# Changing a minibinder against a Xylaria SRPBCC domain-containing protein

Target, an SRPBCC domain-containing protein from Xylaria: MVSASATIEIARSPAQVRHVFIDFARFHEWCQGPVKAVQTLAPEGRIDIGDKVKVAFGGGISVTAEITENSPAEFRWRASLPGLLKAEHSFQFEESKVTPGSTTFVNSESFTGFLSLLSSGSHDGSSPGFEKFNQSLKQRAERLEES

Starting binder: QVLLDEIIERIRNAPDREEFRREVDRFRRAFRRLREAIGADSLALRALGRAFAALARERYAELQ

Folding the sequences together gives this model.
């Protein structure tokens, strides 16, 4: 398994951070890093498990992904390149163990695939792009008024 | 706009080597743009590149 992850502390509740994250129509206002946009493909912007999204990376390049989790604690999608590679991208909104009331946000992606698994063991890697995304989410969420 | 999953489907379903080469070229151009957008040292891109090379070799061998 090949994976990458980045974690950040955000001074807002998990529900507040999640609310900012799933508002995909406003992603372009704050989002930085590899993912530039997420477009909901289901009617009326539905984001239930099984619904599809189009994930854009810039340069006109995108992939179709399927939502595999949408709970208060986790939003996850899977991009599949048929018979080649699957990528599970997870966004976790955990209650912080460091600062009560805050969020520990975990941004991670793991890859599975027929050929890439045969060529490697477990790999964990830092992801500067995930760190940049996390920082932009933190800045956006912390600028919103608490209510 | 380029959907990577669609290009891969076309490569897997290419009826002959001419169509196969066209879609491989399309993938290669998309992959280069993705490297520019995400970063050349990405683990994800390295895995994708290795997997694609293997797919392309296998598919080419199946075609006439």

Nothing here is measured: all structures and effects on binding are model predictions.

## 1. L4Y + I38L + A44M

In the computational screen, L4Y + I38L + A44M is predicted to weaken binding sharply. In the starting binder, Leu4 rests on target Ile61 and Val63, Ile38 on Pro34 and Phe57, and Ala44 on Phe111. Larger side chains at 4 and 44 might crowd these hydrophobic spots, but the mutant has no reliable placement to check.

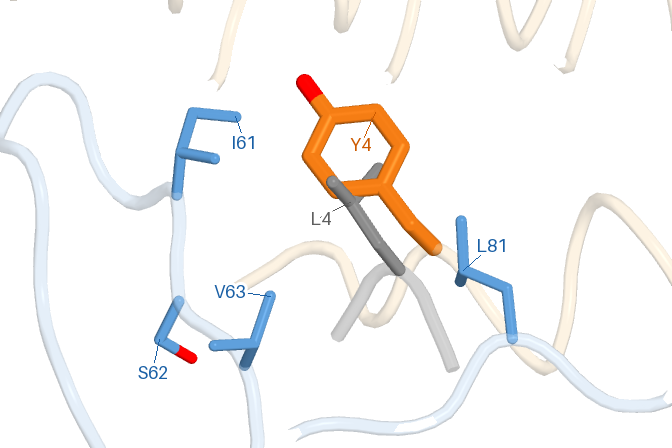
L4Y near target Ile61, Ser62, Val63 and Leu81, with the old side chain gray, the new one orange and target residues blue. In every panel, a dashed line is a polar contact in that particular model; the text counts only contacts that most of the models share.

## 2. I8K + A47H

The predicted verdict on I8K + A47H is a badly impaired binder. Ile8, in the binder's first helix, lies against target Leu84, while Ala47 has no consistent partner. A charged lysine beside leucine is a plausible problem, though the docking is too uncertain to clear the histidine.

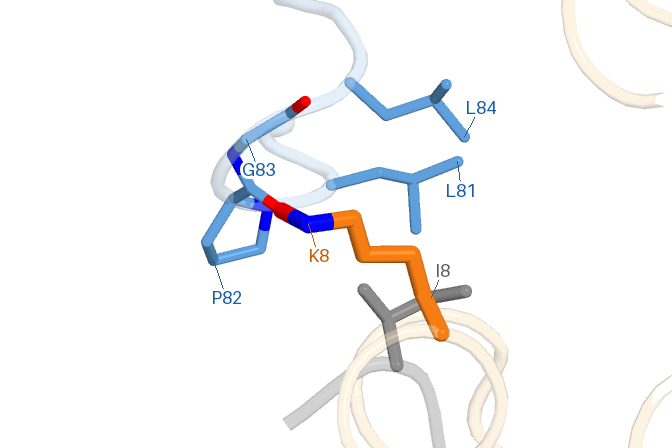
I8K beside target Leu81, Pro82, Gly83 and Leu84.

## 3. A37I + L55P

Against the baseline, A37I + L55P ranks far lower for predicted binding. Binder Ala37 normally meets target Gly58, and Leu55 meets Leu84. No trustworthy complex emerges. Proline is the natural suspect, since it removes a backbone hydrogen-bond donor within the third helix.

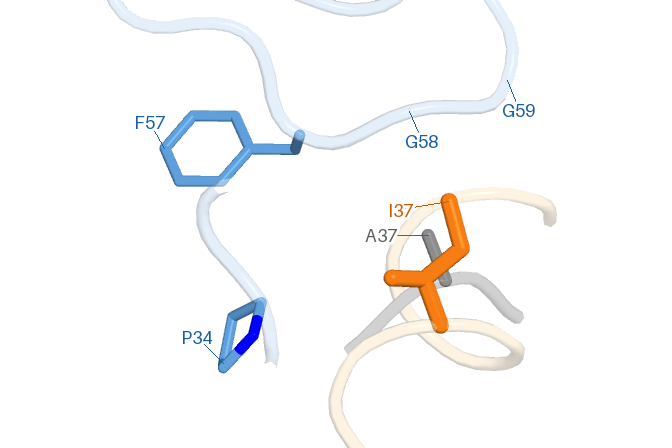
A37I with target Pro34, Phe57, Gly58 and Gly59.

## 4. V2S + E9W

What V2S + E9W does, basically, is slash predicted binding. Binder Val2 forms backbone hydrogen bonds with target Gly60 and Ser62 and leans on Ile61, while Glu9 only grazes Pro82. Serine could keep those bonds but offers less hydrophobic cover, and tryptophan adds considerable bulk. With no dependable docking, either could be responsible.

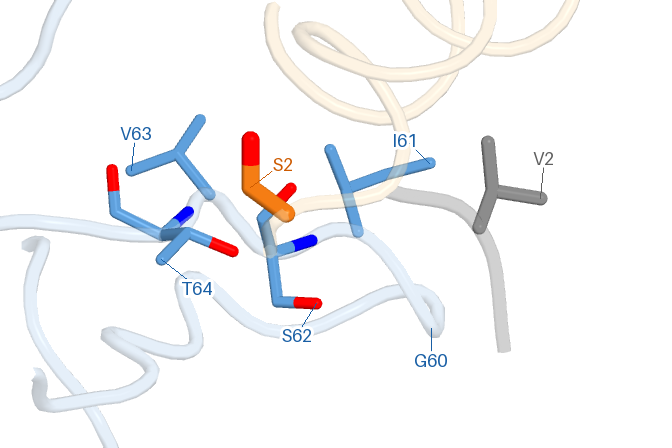
V2S, overlaid on the earlier design's pose, near target Gly60, Ile61, Ser62, Val63 and Thr64.

## 5. E9A + I38L + A54G

E9A + I38L + A54G is predicted to leave binding about the same. Binder position 9 loses its faint touch on target Pro82, and position 54 has no regular partner either way. Leu38 keeps Pro34 but drops Phe57, and binder Leu4 slips off Val63. That tolerance makes I38L a less likely culprit in mutant 1. The starting design remains the baseline.

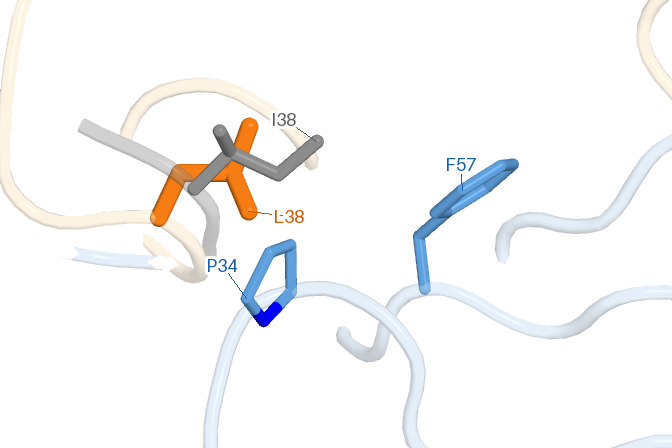
I38L beside target Pro34 and Phe57.

## 6. V2Q + L4M + A51F

For V2Q + L4M + A51F, the computed verdict is severely impaired binding. Binder Val2 and Leu4 originally cover target Ile61, and Ala51 sits against Leu84. Losing branched side chains along the target strand could hurt, as could forcing a ring into alanine's space, but the model cannot settle on a complex.

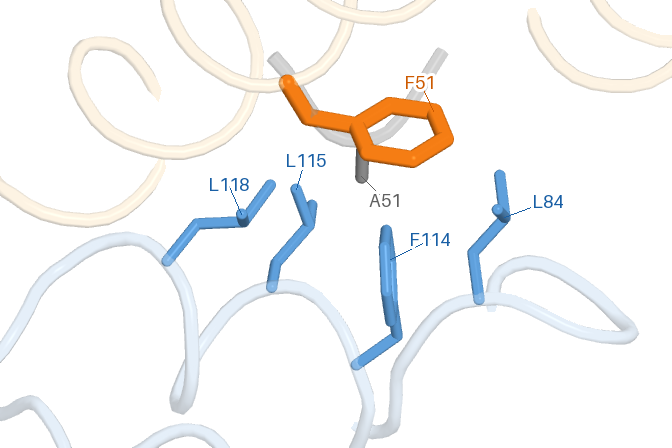
A51F among target Leu84, Phe114, Leu115 and Leu118.

## 7. S42D + L55Y

Compared with the baseline, S42D + L55Y ranks higher for predicted binding. Binder Leu55 reached target Leu84, and Tyr55 covers Gly83 as well, plausibly because a flat ring lies well against glycine's exposed backbone. Asp42 brushes Ser127, where serine had no lasting contact. Elsewhere, binder Gln1 gains a hydrogen bond to Ser62, and Asp5 replaces Leu4 against Val63. Neither change is isolated, and both enter the baseline.

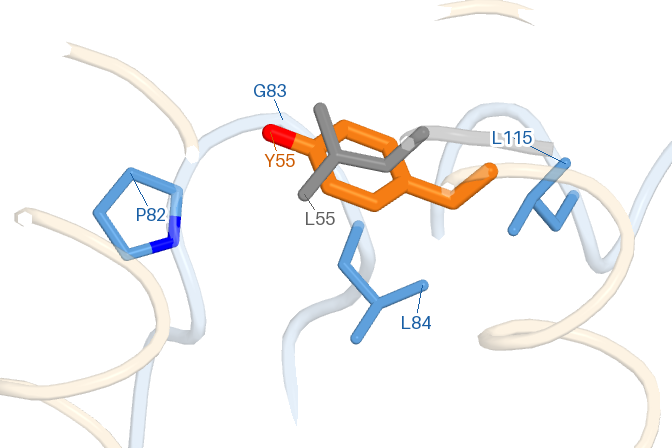
L55Y with target Pro82, Gly83, Leu84 and Leu115.

## 8. Q1M + A37V

Basically, Q1M + A37V leaves predicted binding where it was. Binder Met1 still touches target Gly60 but cannot make glutamine's side-chain hydrogen bond to Ser62, which therefore looks dispensable. Val37 meets Gly58 just as alanine did. Neither change is kept.

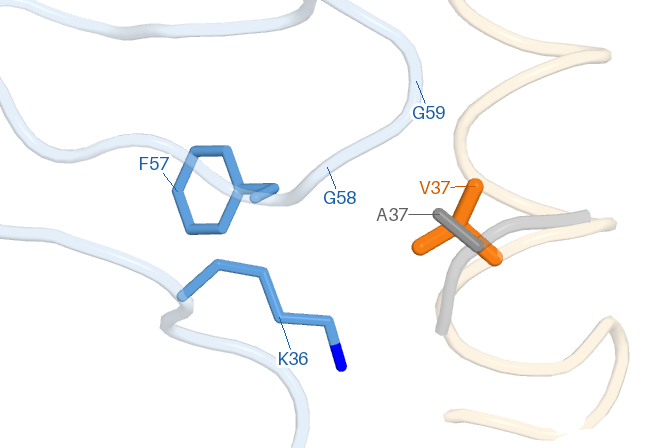
A37V near target Lys36, Phe57, Gly58 and Gly59.

## 9. Q1M + R12H + F52G

The screen predicts much weaker binding for Q1M + R12H + F52G. Binder Met1 again keeps target Gly60 and loses Ser62, as the previous mutant tolerated. His12 gives up arginine's contact with Pro82. Position 52 only skims Leu84 before and after, with glycine also grazing Leu115. Replacing phenylalanine with flexible glycine may destabilize the third helix, though the lost Pro82 contact could matter too.

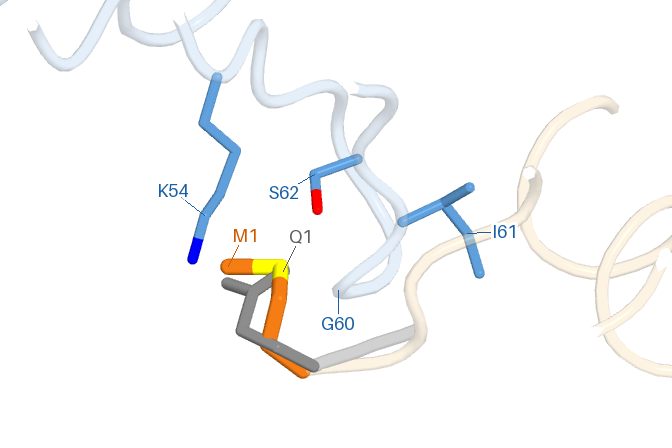
Q1M near target Lys54, Gly60, Ile61 and Ser62.

## 10. L3A + A47V

The predicted verdict on L3A + A47V is an improved binder. Binder Leu3 lay across target Lys54, Ser62 and Val63, whereas alanine just brushes Ser62, and Gln1 loses its hydrogen bond. Position 47 shifts from the target's Val2 to Phe111. Valine may fill that hydrophobic space better, although trimming Leu3 might also help. Both changes join the baseline.

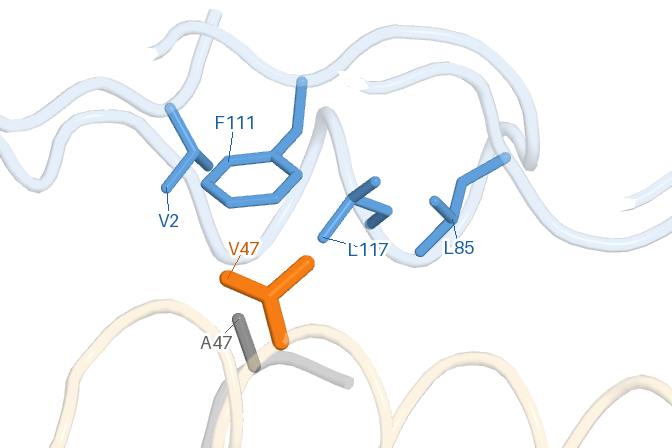
A47V among target Val2, Leu85, Phe111 and Leu117.

## 11. F52G + A54G

Set beside the baseline, F52G + A54G ranks far lower for predicted binding. By now binder Phe52 sits against target Leu84 and Ala54 against Phe114. The glycines nearly erase the former contact, lose the latter and probably loosen the helix. F52G has appeared in both this drop and mutant 9, whereas A54G was tolerated earlier, when position 54 had no partner.

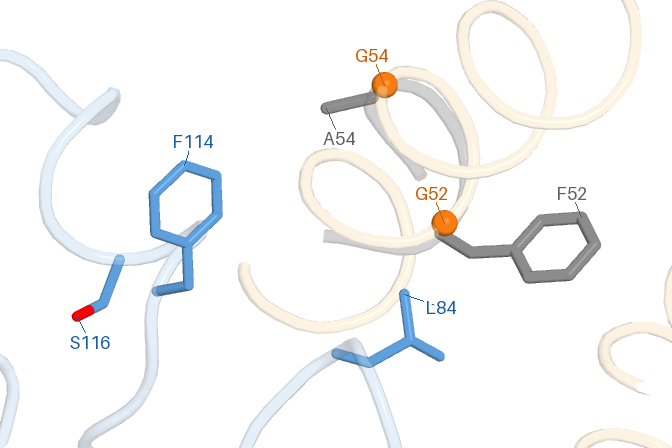
F52G and A54G with target Leu84, Phe114 and Ser116.

## 12. L43I + V47F + R50L

What L43I + V47F + R50L does is reduce predicted binding. Binder Ile43 keeps target Val2 and His123 but loses Ala4. Phe47 leaves Phe111 for the target's Val2, suggesting the ring does not fit where valine did. Position 50 trades a glancing contact with Ser120 for one with Leu115. Binder Ile8 picks up Pro82, apparently without making up the difference.

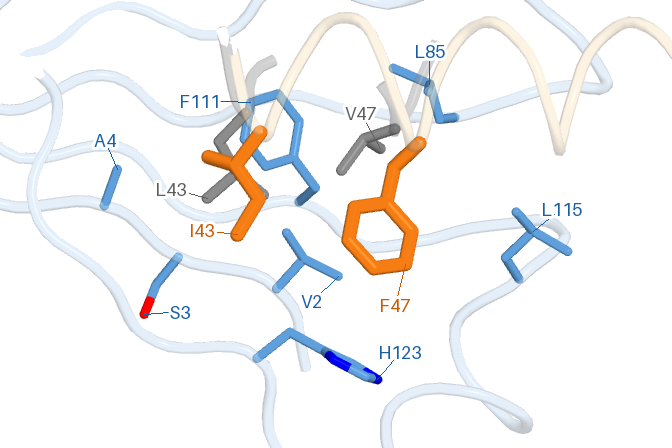
V47F and L43I near target Val2, Ser3, Ala4, Leu85, Phe111, Leu115 and His123.

## 13. R12N + A37V + R50L

R12N + A37V + R50L is predicted to strengthen binding. Where binder Arg12 rested against target Pro82, the shorter, polar Asn12 hydrogen-bonds to its backbone. Val37 stays on Gly58, and Leu50 grazes Leu118 rather than Ser120. Binder Arg33 also gains packing against Gly59, and Leu48 against Leu84. The hydrogen bond is an appealing explanation, since A37V and R50L appeared earlier without gains, but it is never tested alone. All three changes carry forward.

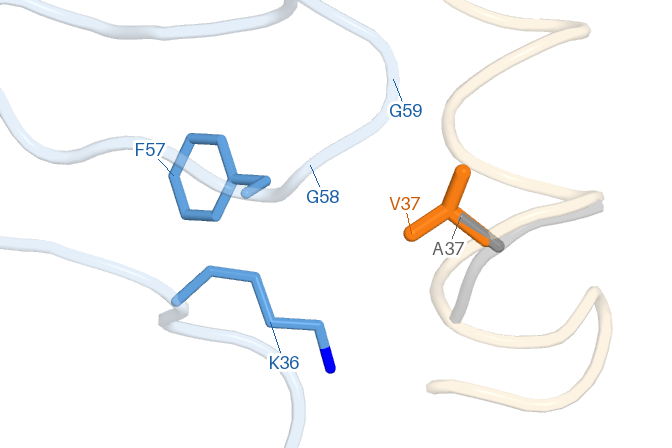
A37V alongside target Lys36, Phe57, Gly58 and Gly59.

## 14. L48M + F52Y

For L48M + F52Y, the modelled verdict is impaired binding. Binder position 48 moves from target Leu84 to Leu85, while Tyr52 keeps phenylalanine's contact with Leu84. Reduced cover of Leu84, or a hydroxyl in oily surroundings, could cost something, but the contacts do not settle it.

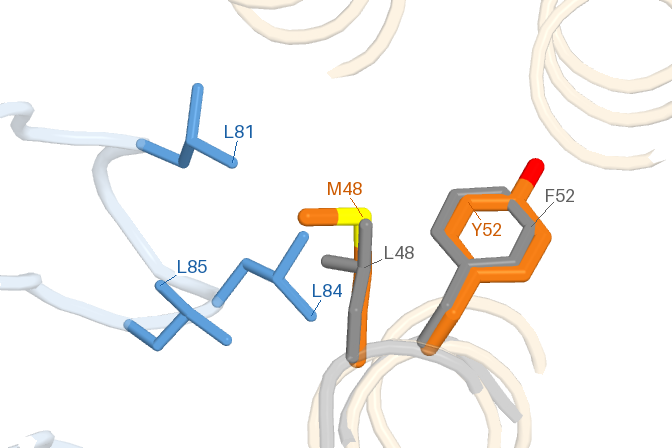
L48M and F52Y around target Leu81, Leu84 and Leu85.

## 15. N12F + L34K + L48T

Against the baseline, N12F + L34K + L48T ranks much lower for predicted binding. Binder Phe12 cannot reproduce asparagine's hydrogen bond to target Pro82. Lys34 introduces charge where leucine met Phe57 and Ile61, and Thr48 offers less hydrophobic surface toward Leu84. Any of these could hurt, and no credible complex is available to separate them.

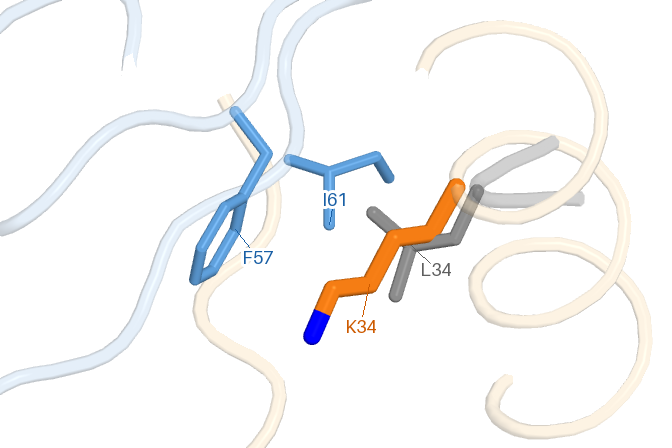
L34K beside target Phe57 and Ile61.

## 16. V37I + A51L + A54S

In effect, V37I + A51L + A54S leaves predicted binding unchanged, so the baseline stays. Binder Ile37 keeps target Gly58, which points further toward proline as the trouble in mutant 3. Leu51 adds Leu84 and Leu85 to alanine's contact with Phe114, and position 54 moves from Leu117 to Phe114. Binder Leu43 and Leu48 gain partners, but Arg33 loses Gly59 and Phe52 loses Leu84, so gains and losses may cancel.

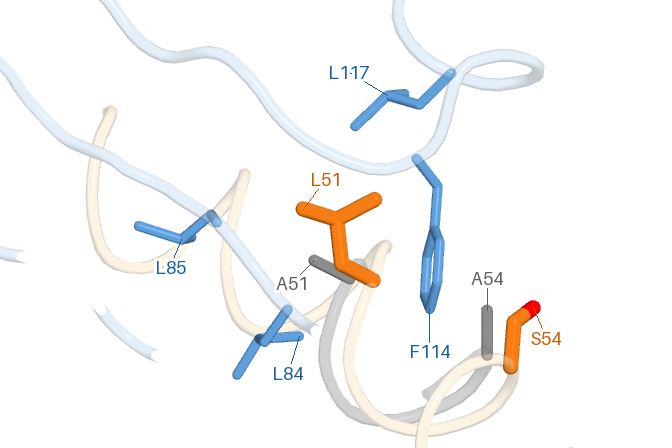
A51L and A54S with target Leu84, Leu85, Phe114 and Leu117.

## What this target wants

The best design is mutant 13, carrying L3A + R12N + A37V + S42D + A47V + R50L + L55Y. It has a confidently modelled interface and far better predicted binding than the start.

Final binder: QVALDEIIERINNAPDREEFRREVDRFRRAFRRLREVIGADDLALRVLGLAFAAYARERYAELQ

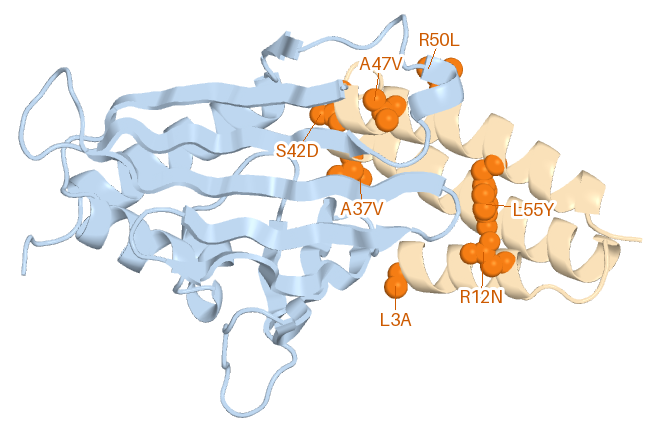
The final complex, with the target pale blue, the binder pale orange and side chains that differ from the start as orange spheres.

The predictions favor an N-terminus that pairs with the target's strand edge. Binder Val2 and Leu4 make backbone hydrogen bonds to the Gly60–Ser62 stretch and cover Ile61, while Asp5 hydrogen-bonds to Thr64. Alanine suffices at position 3. In the second helix, hydrophobic Leu34 and Ile38 meet target Phe57, and position 37 accepts alanine, valine or isoleucine against Gly58.

Around target Leu84, they favor nonpolar Ile8, Leu48 and Phe52, with Tyr55 extending over Gly83 and Asn12 bonding to the Pro82 backbone. The patch formed by target Val2, Phe111, Phe114 and Leu117 suits small to medium hydrophobic side chains: binder Leu43, Ala44, Val47, Ala51 and Ala54.

Since every mutant combines changes, the warnings are inferences. The predictions argue against lysine at binder positions 8 and 34, polar replacements for Val2, rings at 47, phenylalanine at 51, glycine at 52 and proline at 55.